# Mutating a minibinder against an HPt domain-containing protein

The target is an HPt domain-containing protein from Cellvibrionaceae.

Target sequence: MTEAVIDTAVLNEMFGDDQALTRAILDQFRRSAAPYMVELVSAMGGRSADGVGALAHKLKSSSRTIGATPLGDLCECLEQAARQQDWEAMVRLQPEVEQMLQQVLQAVEQDSTS

Starting binder sequence: SVDFRDLTKEEFVERLIRLKKKRGIYDEEEDPELGELLERLLARPDSTSNTEIVAEVIRELFDDDDFEIN

Predicted starting complex, target first:
Amino acid sequence: MTEAVIDTAVLNEMFGDDQALTRAILDQFRRSAAPYMVELVSAMGGRSADGVGALAHKLKSSSRTIGATPLGDLCECLEQAARQQDWEAMVRLQPEVEQMLQQVLQAVEQDSTS
Amino acid sequence: SVDFRDLTKEEFVERLIRLKKKRGIYDEEEDPELGELLERLLARPDSTSNTEIVAEVIRELFDDDDFEIN
């Protein structure tokens, strides 16, 4: 019930029941996500609200496309905090985004049958 | 569930629009890039392969020019 961080129904509705294509898309997310994490840490360390916002927007879009809705929602919160230059919120949200991204990446690696 | 390779261009775009509305994944006012992509897909000649159309969708959605379908 609460155990899935990825809802593959999104990909199935978009691209049908093509398991090879679904795997390729999830692998693309995995390849993109590690650079996004590095980018977030750099923007936070450099106090670049614009950099945090740009990263959050990209990760939000990528996450929602693969059905990782909880991660997408956290990224939306981070994007809004960046637009408002709310550094207290951004600092609070950073570890939540990072932890949820790690959970999504683990689910992507484990989803090899469907 | 139908393999996207068997859909017409119009059926594929309709599926993307339906997914967008049903699941709230995209907001055209906040994410105009998807609207622009859908317009490009609809304008393409019917001879453009559905596989290339999908590759373009994925490249736009993930902001990654390197994606290819094998």
């Amino acid at each position: 019930m609460t155990e899935a961080v990825i809802d593959t129904a999104v990909l199935n509705e978009m691209f049908g029941d093509d398991q090879a294509l679904t795997r390729a898309i999830l692998d693309q997310f995995r390849r993109s996500a590690a650079p996004y994490m590095v980018e977030l840490v750099s923007a936070m360390g450099g106090r670049s609200a614009d950099g945090v916002g740009a990263l959050a927007h990209k990760l939000k879009s990528s996450s929602r496309t693969i059905g990782a809705t909880p991660l997408g929602d956290l990224c939306e919160c981070l994007e809004q905090a960046a637009r408002q230059q709310d550094w207290e919120a951004m600092v609070r949200l950073q570890p939540e985004v990072e932890q949820m991204l790690q959970q999504v990446l683990q689910a992507v690696e484990q989803d090899s049958t469907s | 569930s139908v393999d996207f390779r068997d859909l017409t261009k119009e059926e594929f775009v309709e599926r993307l629009i339906r997914l967008k509305k049903k699941r709230g994944i995209y907001d055209e006012e906040e994410d105009p890039e998807l609207g622009e992509l859908l317009e490009r897909l609809l304008a393409r000649p019917d001879s453009t392969s559905n596989t290339e159309i999908v590759a373009e969708v994925i490249r736009e959605l993930f902001d990654d020019d390197d994606f290819e379908i094998n």

Every structure and outcome here is a model's prediction, untested by experiment.

## Threonine in place of Lys22, serine in place of Val54

Problem: The binder's Lys22, in helix 1, forms a salt bridge with target Glu13. Its Val54, in helix 3, packs against target Phe15 and Leu21. Is a variant with threonine and serine here likely to gain or lose affinity?

Solution: Likely to lose affinity. The model cannot place this variant confidently. Losing either the charge pair or the hydrophobic contact could be responsible.

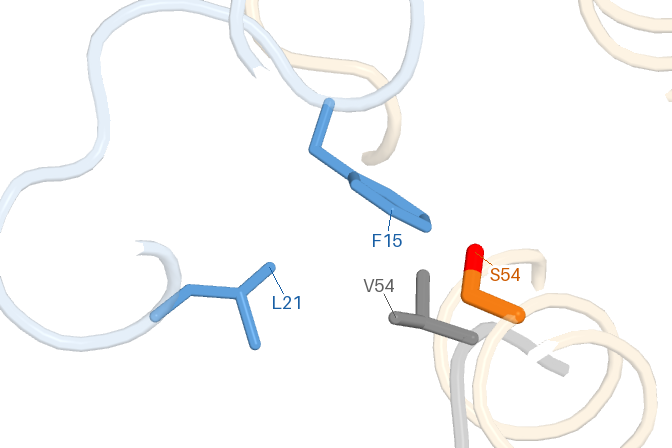
Serine in place of binder Val54 near target Phe15 and Leu21, with the old side chain gray, the new one orange and target residues blue. Throughout, dashed lines are the polar contacts of just the one model drawn; the text counts only contacts that most of the models share.

## Asparagine in place of Asp64

Problem: The binder's loop residue Asp64 lies against target Gln28 and hydrogen-bonds to it. Relative to the parent sequence, the best design so far, does asparagine bind more tightly or loosely?

Solution: Neither; predicted affinity is about the same. Asparagine keeps both interactions, suggesting that the charge is dispensable. The parent stays.

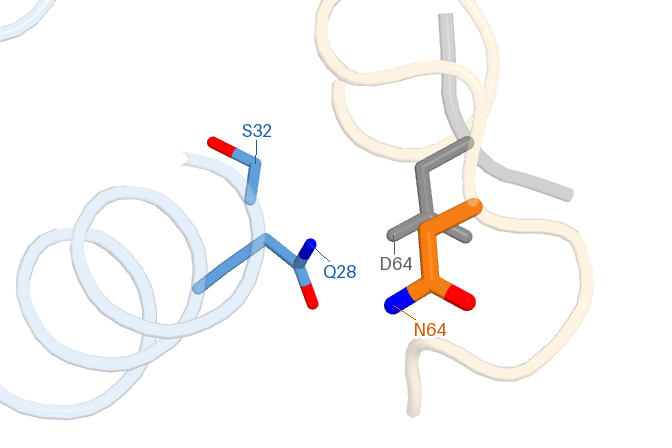
Asparagine in place of binder Asp64, with target Gln28 and Ser32.

## Aspartate in place of Val2, phenylalanine in place of Leu19

Problem: The binder's Val2 grazes target Gly16, while its Leu19, in helix 1, packs against target Glu13 and Met14. Do aspartate and phenylalanine, respectively, reduce affinity?

Solution: No, predicted affinity holds. Asp2 only brushes the target. Phe19 additionally reaches target Val10 and Thr65, and binder Phe12 gains target Met14, but more contact brings no net benefit. Neither mutation is kept.

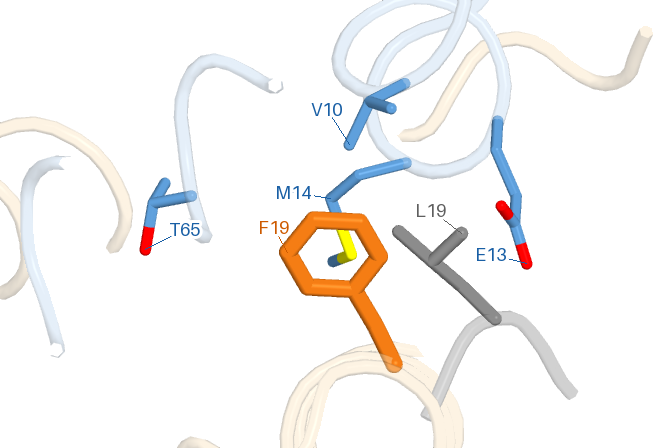
Phenylalanine in place of binder Leu19, with target Val10, Glu13, Met14 and Thr65.

## Tyrosine in place of Arg5

Problem: The binder's loop residue Arg5 forms a salt bridge with target Asp18. Is tyrosine likely to gain or lose affinity?

Solution: Likely to lose it, and no reliable pose emerges. A neutral ring cannot replace the charge pair, which probably helps anchor this loop.

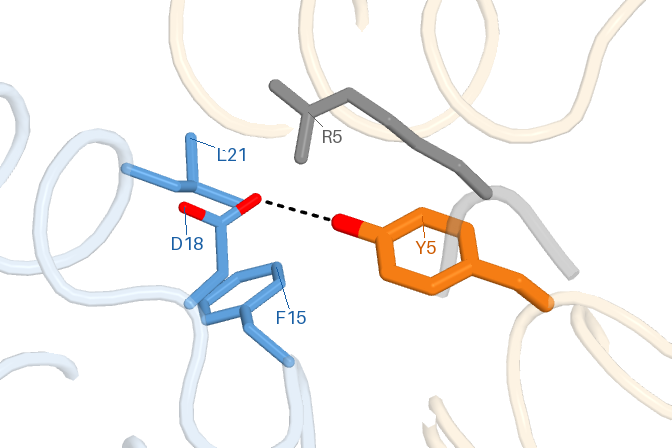
Tyrosine in place of binder Arg5, with target Phe15, Asp18 and Leu21.

## Leucine in place of Phe4

Problem: In the same binder loop, Phe4 rests on target Phe15 and Leu21. Does leucine make a tighter or looser binder?

Solution: Looser, by prediction, with the pose uncertain. Leucine is also hydrophobic, so the size and flat shape of phenylalanine may be what matters.

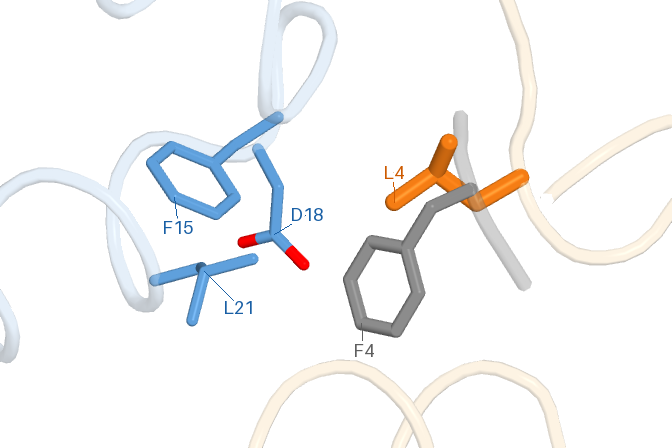
Leucine in place of binder Phe4, with target Phe15, Asp18 and Leu21.

## Tyrosine in place of Arg23

Problem: The binder's Arg23, in helix 1, packs against target Val10 and forms a salt bridge with target Glu13. Does tyrosine reduce affinity?

Solution: No, it raises predicted affinity. Tyrosine packs against both residues and hydrogen-bonds to Glu13. A broad ring with a polar tip seems to suit this mixed surface. This variant becomes the parent sequence.

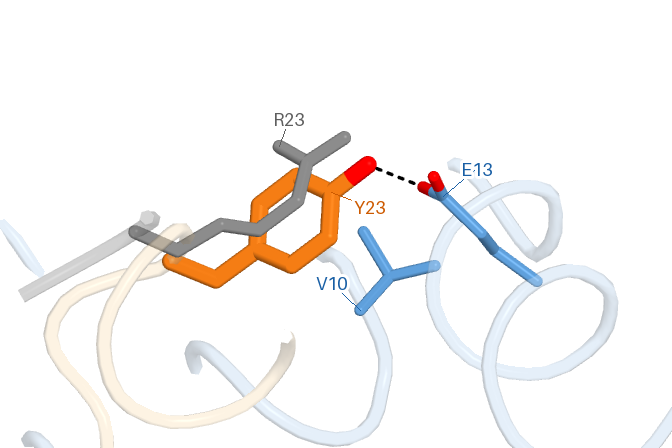
Tyrosine in place of binder Arg23, with target Val10 and Glu13 and the old binder superimposed on the new pose.

## Asparagine in place of Tyr23

Problem: The binder's Tyr23 now covers target Val10 and Glu13, hydrogen-bonding to the latter. Is asparagine likely to gain or lose affinity?

Solution: Likely to lose it. Only the Val10 contact survives. Asparagine can form hydrogen bonds but is probably too short to reach Glu13, so tyrosine stays.

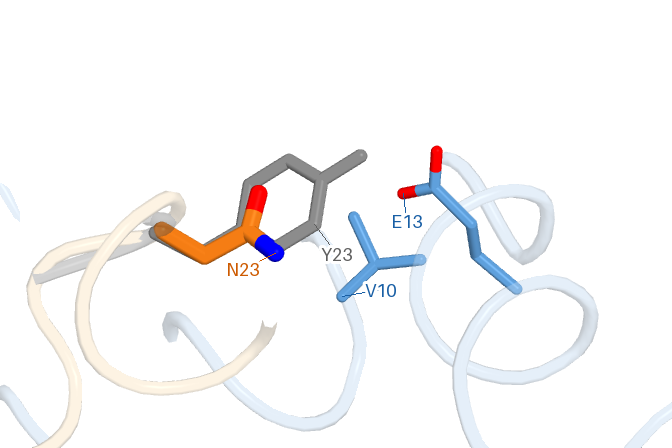
Asparagine in place of binder Tyr23, with target Val10 and Glu13.

## Valine in place of Leu16, asparagine in place of Asp31

Problem: The binder's Leu16, in helix 1, packs against target Met14 and Phe15, and its loop residue Asp31 hydrogen-bonds to target His57. Is the variant with valine and asparagine tighter or looser?

Solution: Predicted to be much looser, with no dependable pose. Valine is shorter and less suited to helices, while asparagine removes a charge. Their effects cannot be separated here.

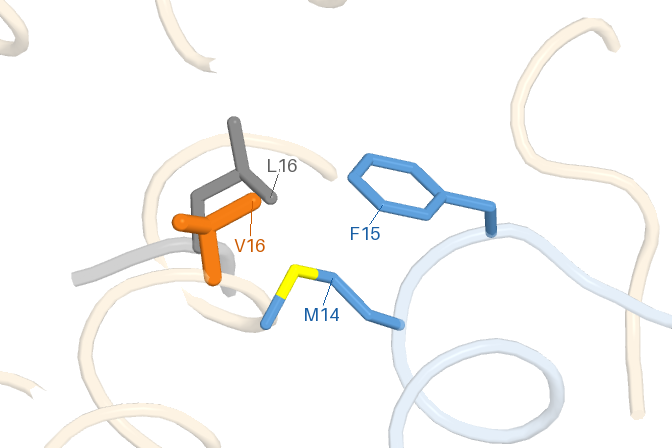
Valine in place of binder Leu16, with target Met14 and Phe15.

## Phenylalanine in place of Arg15

Problem: In the current parent, Arg15 of binder helix 1 only skims target Glu13. Does phenylalanine reduce affinity?

Solution: Yes, predicted affinity falls. The ring finds target Met14, and binder Glu30 gains a salt bridge to target Lys60, but binder Phe12 leaves target Phe15. That lost packing may outweigh the gains.

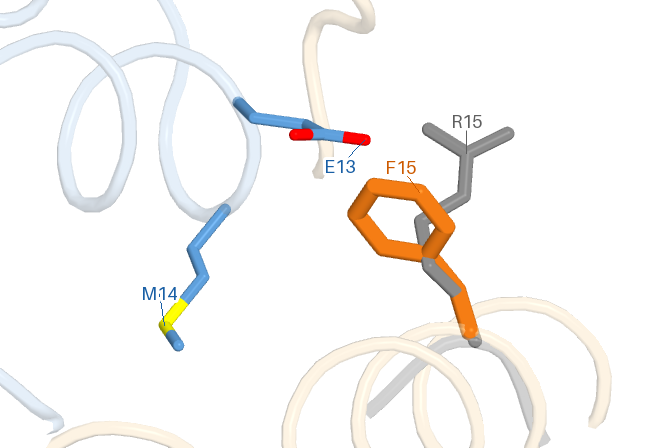
Phenylalanine in place of binder Arg15, with target Glu13 and Met14.

## Threonine in place of Phe12

Problem: The binder's Phe12, in helix 1, packs against target Phe15. Is threonine likely to gain or lose affinity?

Solution: Likely to lose it. Threonine makes no lasting contact. Binder Phe4, Arg5 and Phe67 also lose target Leu21, Asp18 and Ile25, respectively, suggesting that the ring helps seat the wider interface.

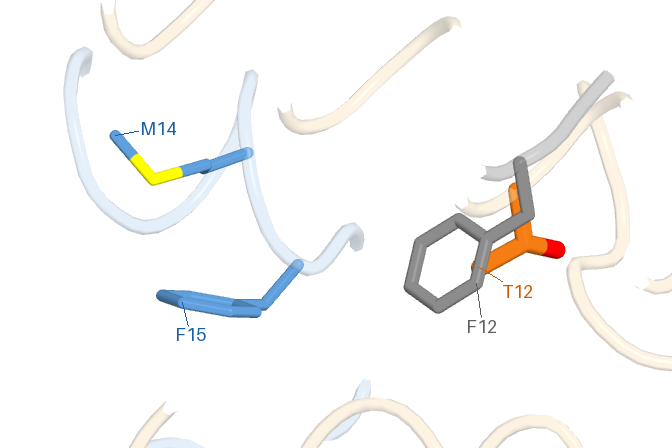
Threonine in place of binder Phe12, with target Met14 and Phe15.

## Proline in place of Ser1

Problem: The binder's terminal Ser1 hydrogen-bonds to the backbone of target Asp17. Is the proline variant tighter or looser?

Solution: Neither; predicted affinity roughly matches the parent, which stays. Proline merely brushes Asp17, so the bond at this presumably mobile end seems to contribute little.

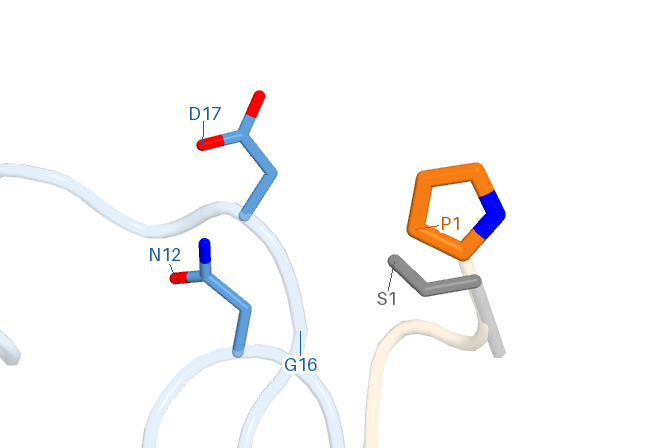
Proline in place of binder Ser1, with target Asn12, Gly16 and Asp17.

## Tryptophan in place of Phe4, phenylalanine in place of Tyr23

Problem: The binder's Phe4 packs against target Phe15 and Leu21. Its Tyr23 contacts target Val10 and hydrogen-bonds to target Glu13. Do tryptophan and phenylalanine, respectively, reduce affinity?

Solution: Yes, according to the model. Trp4 keeps the packing and adds a hydrogen bond to target Asp18. Phe23 lies on target Ala9 and Val10 but loses Glu13. Elsewhere, binder Phe12 and Arg15 gain contacts, while binder Leu16, Ile25 and Leu61 lose some. The missing hydroxyl may matter, but so may the bulk of tryptophan.

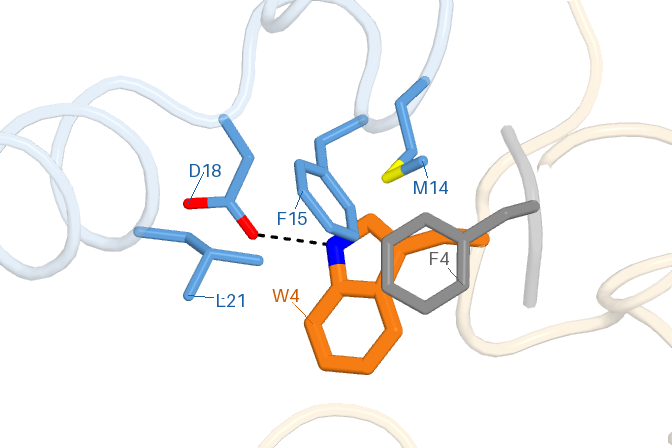
Tryptophan in place of binder Phe4, with target Met14, Phe15, Asp18 and Leu21.

## Glutamine in place of Asp31

Problem: The binder's loop residue Asp31 hydrogen-bonds to target His57. Is glutamine likely to gain or lose affinity?

Solution: Likely to lose it. Glutamine only grazes target His57 and Ser61, although binder Glu30 gains a salt bridge to target Lys60. A short carboxylate appears to be the better partner for this histidine.

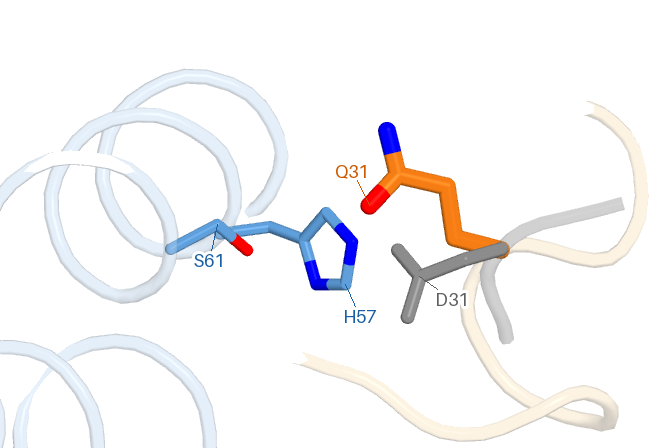
Glutamine in place of binder Asp31, with target His57 and Ser61.

## Leucine in place of Glu14, proline in place of Ser49

Problem: Neither the binder's Glu14, in helix 1, nor its loop residue Ser49 contacts the target consistently. Is the variant with leucine and proline tighter or looser?

Solution: Tighter, by prediction, and both mutations join the parent sequence. The contacts do not explain it: neither new residue engages the target, and binder Ile25 loses a backbone hydrogen bond to target Ser61. Either mutation might steady the binder's fold.

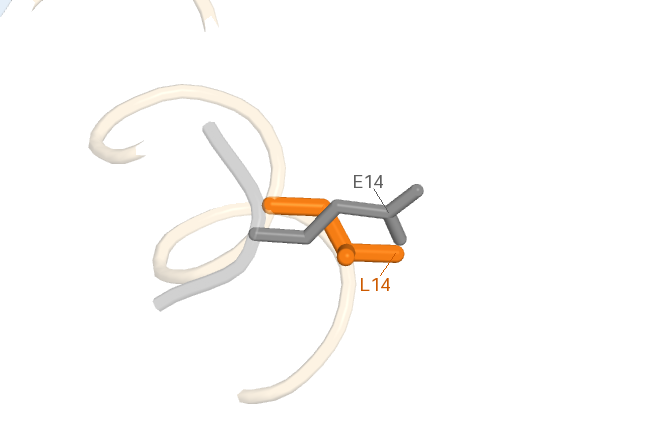
Leucine in place of binder Glu14, with no target residue close enough to show.

## Phenylalanine in place of Val2

Problem: The binder's loop residue Val2 makes only glancing contact with target Gly16. Does phenylalanine reduce affinity?

Solution: No, it raises predicted affinity. The ring packs against target Met14, Phe15 and Gly16, probably covering hydrophobic surface beyond the reach of valine or aspartate. This variant becomes the parent sequence.

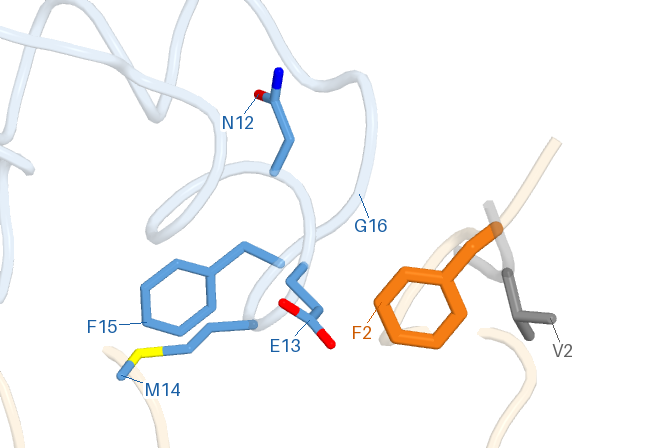
Phenylalanine in place of binder Val2, with target Asn12, Glu13, Met14, Phe15 and Gly16.

## Asparagine in place of Asp64, in the current parent

Problem: The binder's Asp64 still lies against target Gln28 and hydrogen-bonds to it. Is asparagine now likely to gain or lose affinity?

Solution: Likely neither. Both interactions persist again, as fits a neutral partner that can bond to an acid or an amide. Aspartate stays.

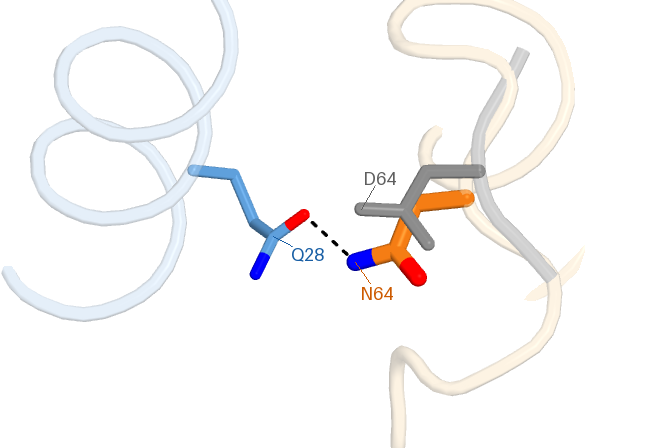
Asparagine in place of binder Asp64, with target Gln28.

## Valine in place of Ile53

Problem: The binder's Ile53, in helix 3, has no lasting contact with the target. Is the valine variant tighter or looser?

Solution: Predicted to be much looser. Valine does not engage the target either, yet binder Phe4 loses target Phe15 and binder Leu16 loses target Met14. Isoleucine's extra carbon may support the internal packing that positions them.

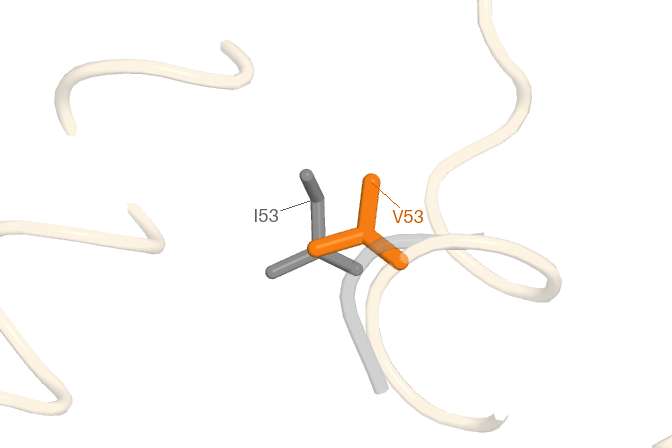
Valine in place of binder Ile53, with no target residue close enough to show.

## Arginine in place of Leu61

Problem: The binder's Leu61, in helix 3, packs against target Ser61, Ser62 and Thr65. Does arginine reduce affinity?

Solution: Yes, predicted affinity falls sharply. Arginine hydrogen-bonds to target Ser61 and Thr65, and both it and binder Phe62 pack against Thr65. The new bonds probably cannot repay the cost of fitting a long, charged side chain into leucine's space.

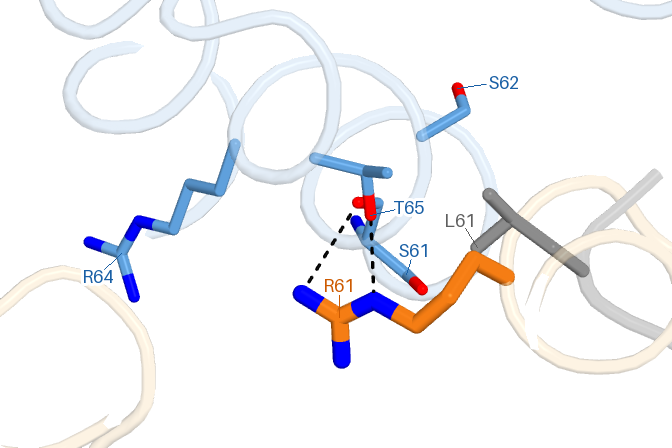
Arginine in place of binder Leu61, with target Ser61, Ser62, Arg64 and Thr65.

## What this target wants from a binder

The best design carries phenylalanine in place of Val2, leucine in place of Glu14, tyrosine in place of Arg23 and proline in place of Ser49. It is predicted to bind far better than the start, with a confidently modelled interface.

Final binder sequence: SFDFRDLTKEEFVLRLIRLKKKYGIYDEEEDPELGELLERLLARPDSTPNTEIVAEVIRELFDDDDFEIN

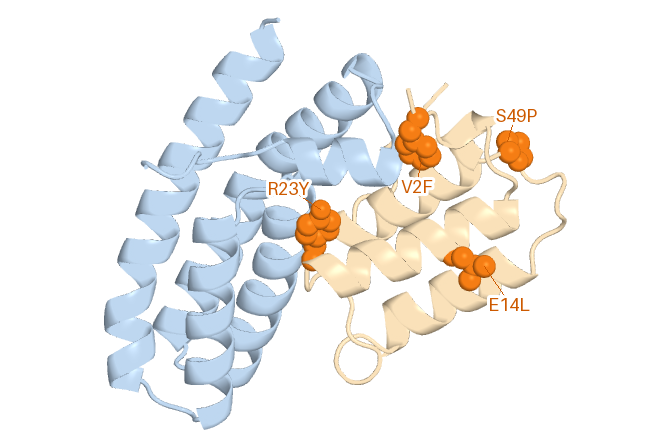
The final complex, with the target pale blue, the binder pale orange and side chains that differ from the start as orange spheres.

The predictions favor hydrophobic cover over target Met14, Phe15 and Leu21, supplied by binder Phe2, Phe4 and Phe12. Binder Leu16 and Val54 share that patch, though neither is mutated alone. Binder Ile58, Phe62 and Phe67, never varied, extend the packing across target Ile25, Gln28 and Phe29.

Among polar contacts, the model prefers binder Tyr23 against target Val10 and Glu13, binder Arg5 against target Asp18, and binder Asp31 against target His57. Binder position 64 accepts aspartate or asparagine, and position 1 tolerates proline.

The predictions argue against shrinking the binder's Phe4, Phe12 or Ile53, replacing its Arg15 with phenylalanine, or putting arginine in place of its Leu61. They also caution against judging by contacts alone: added hydrogen bonds can accompany weaker predicted binding, and residues away from the target can shift it in either direction.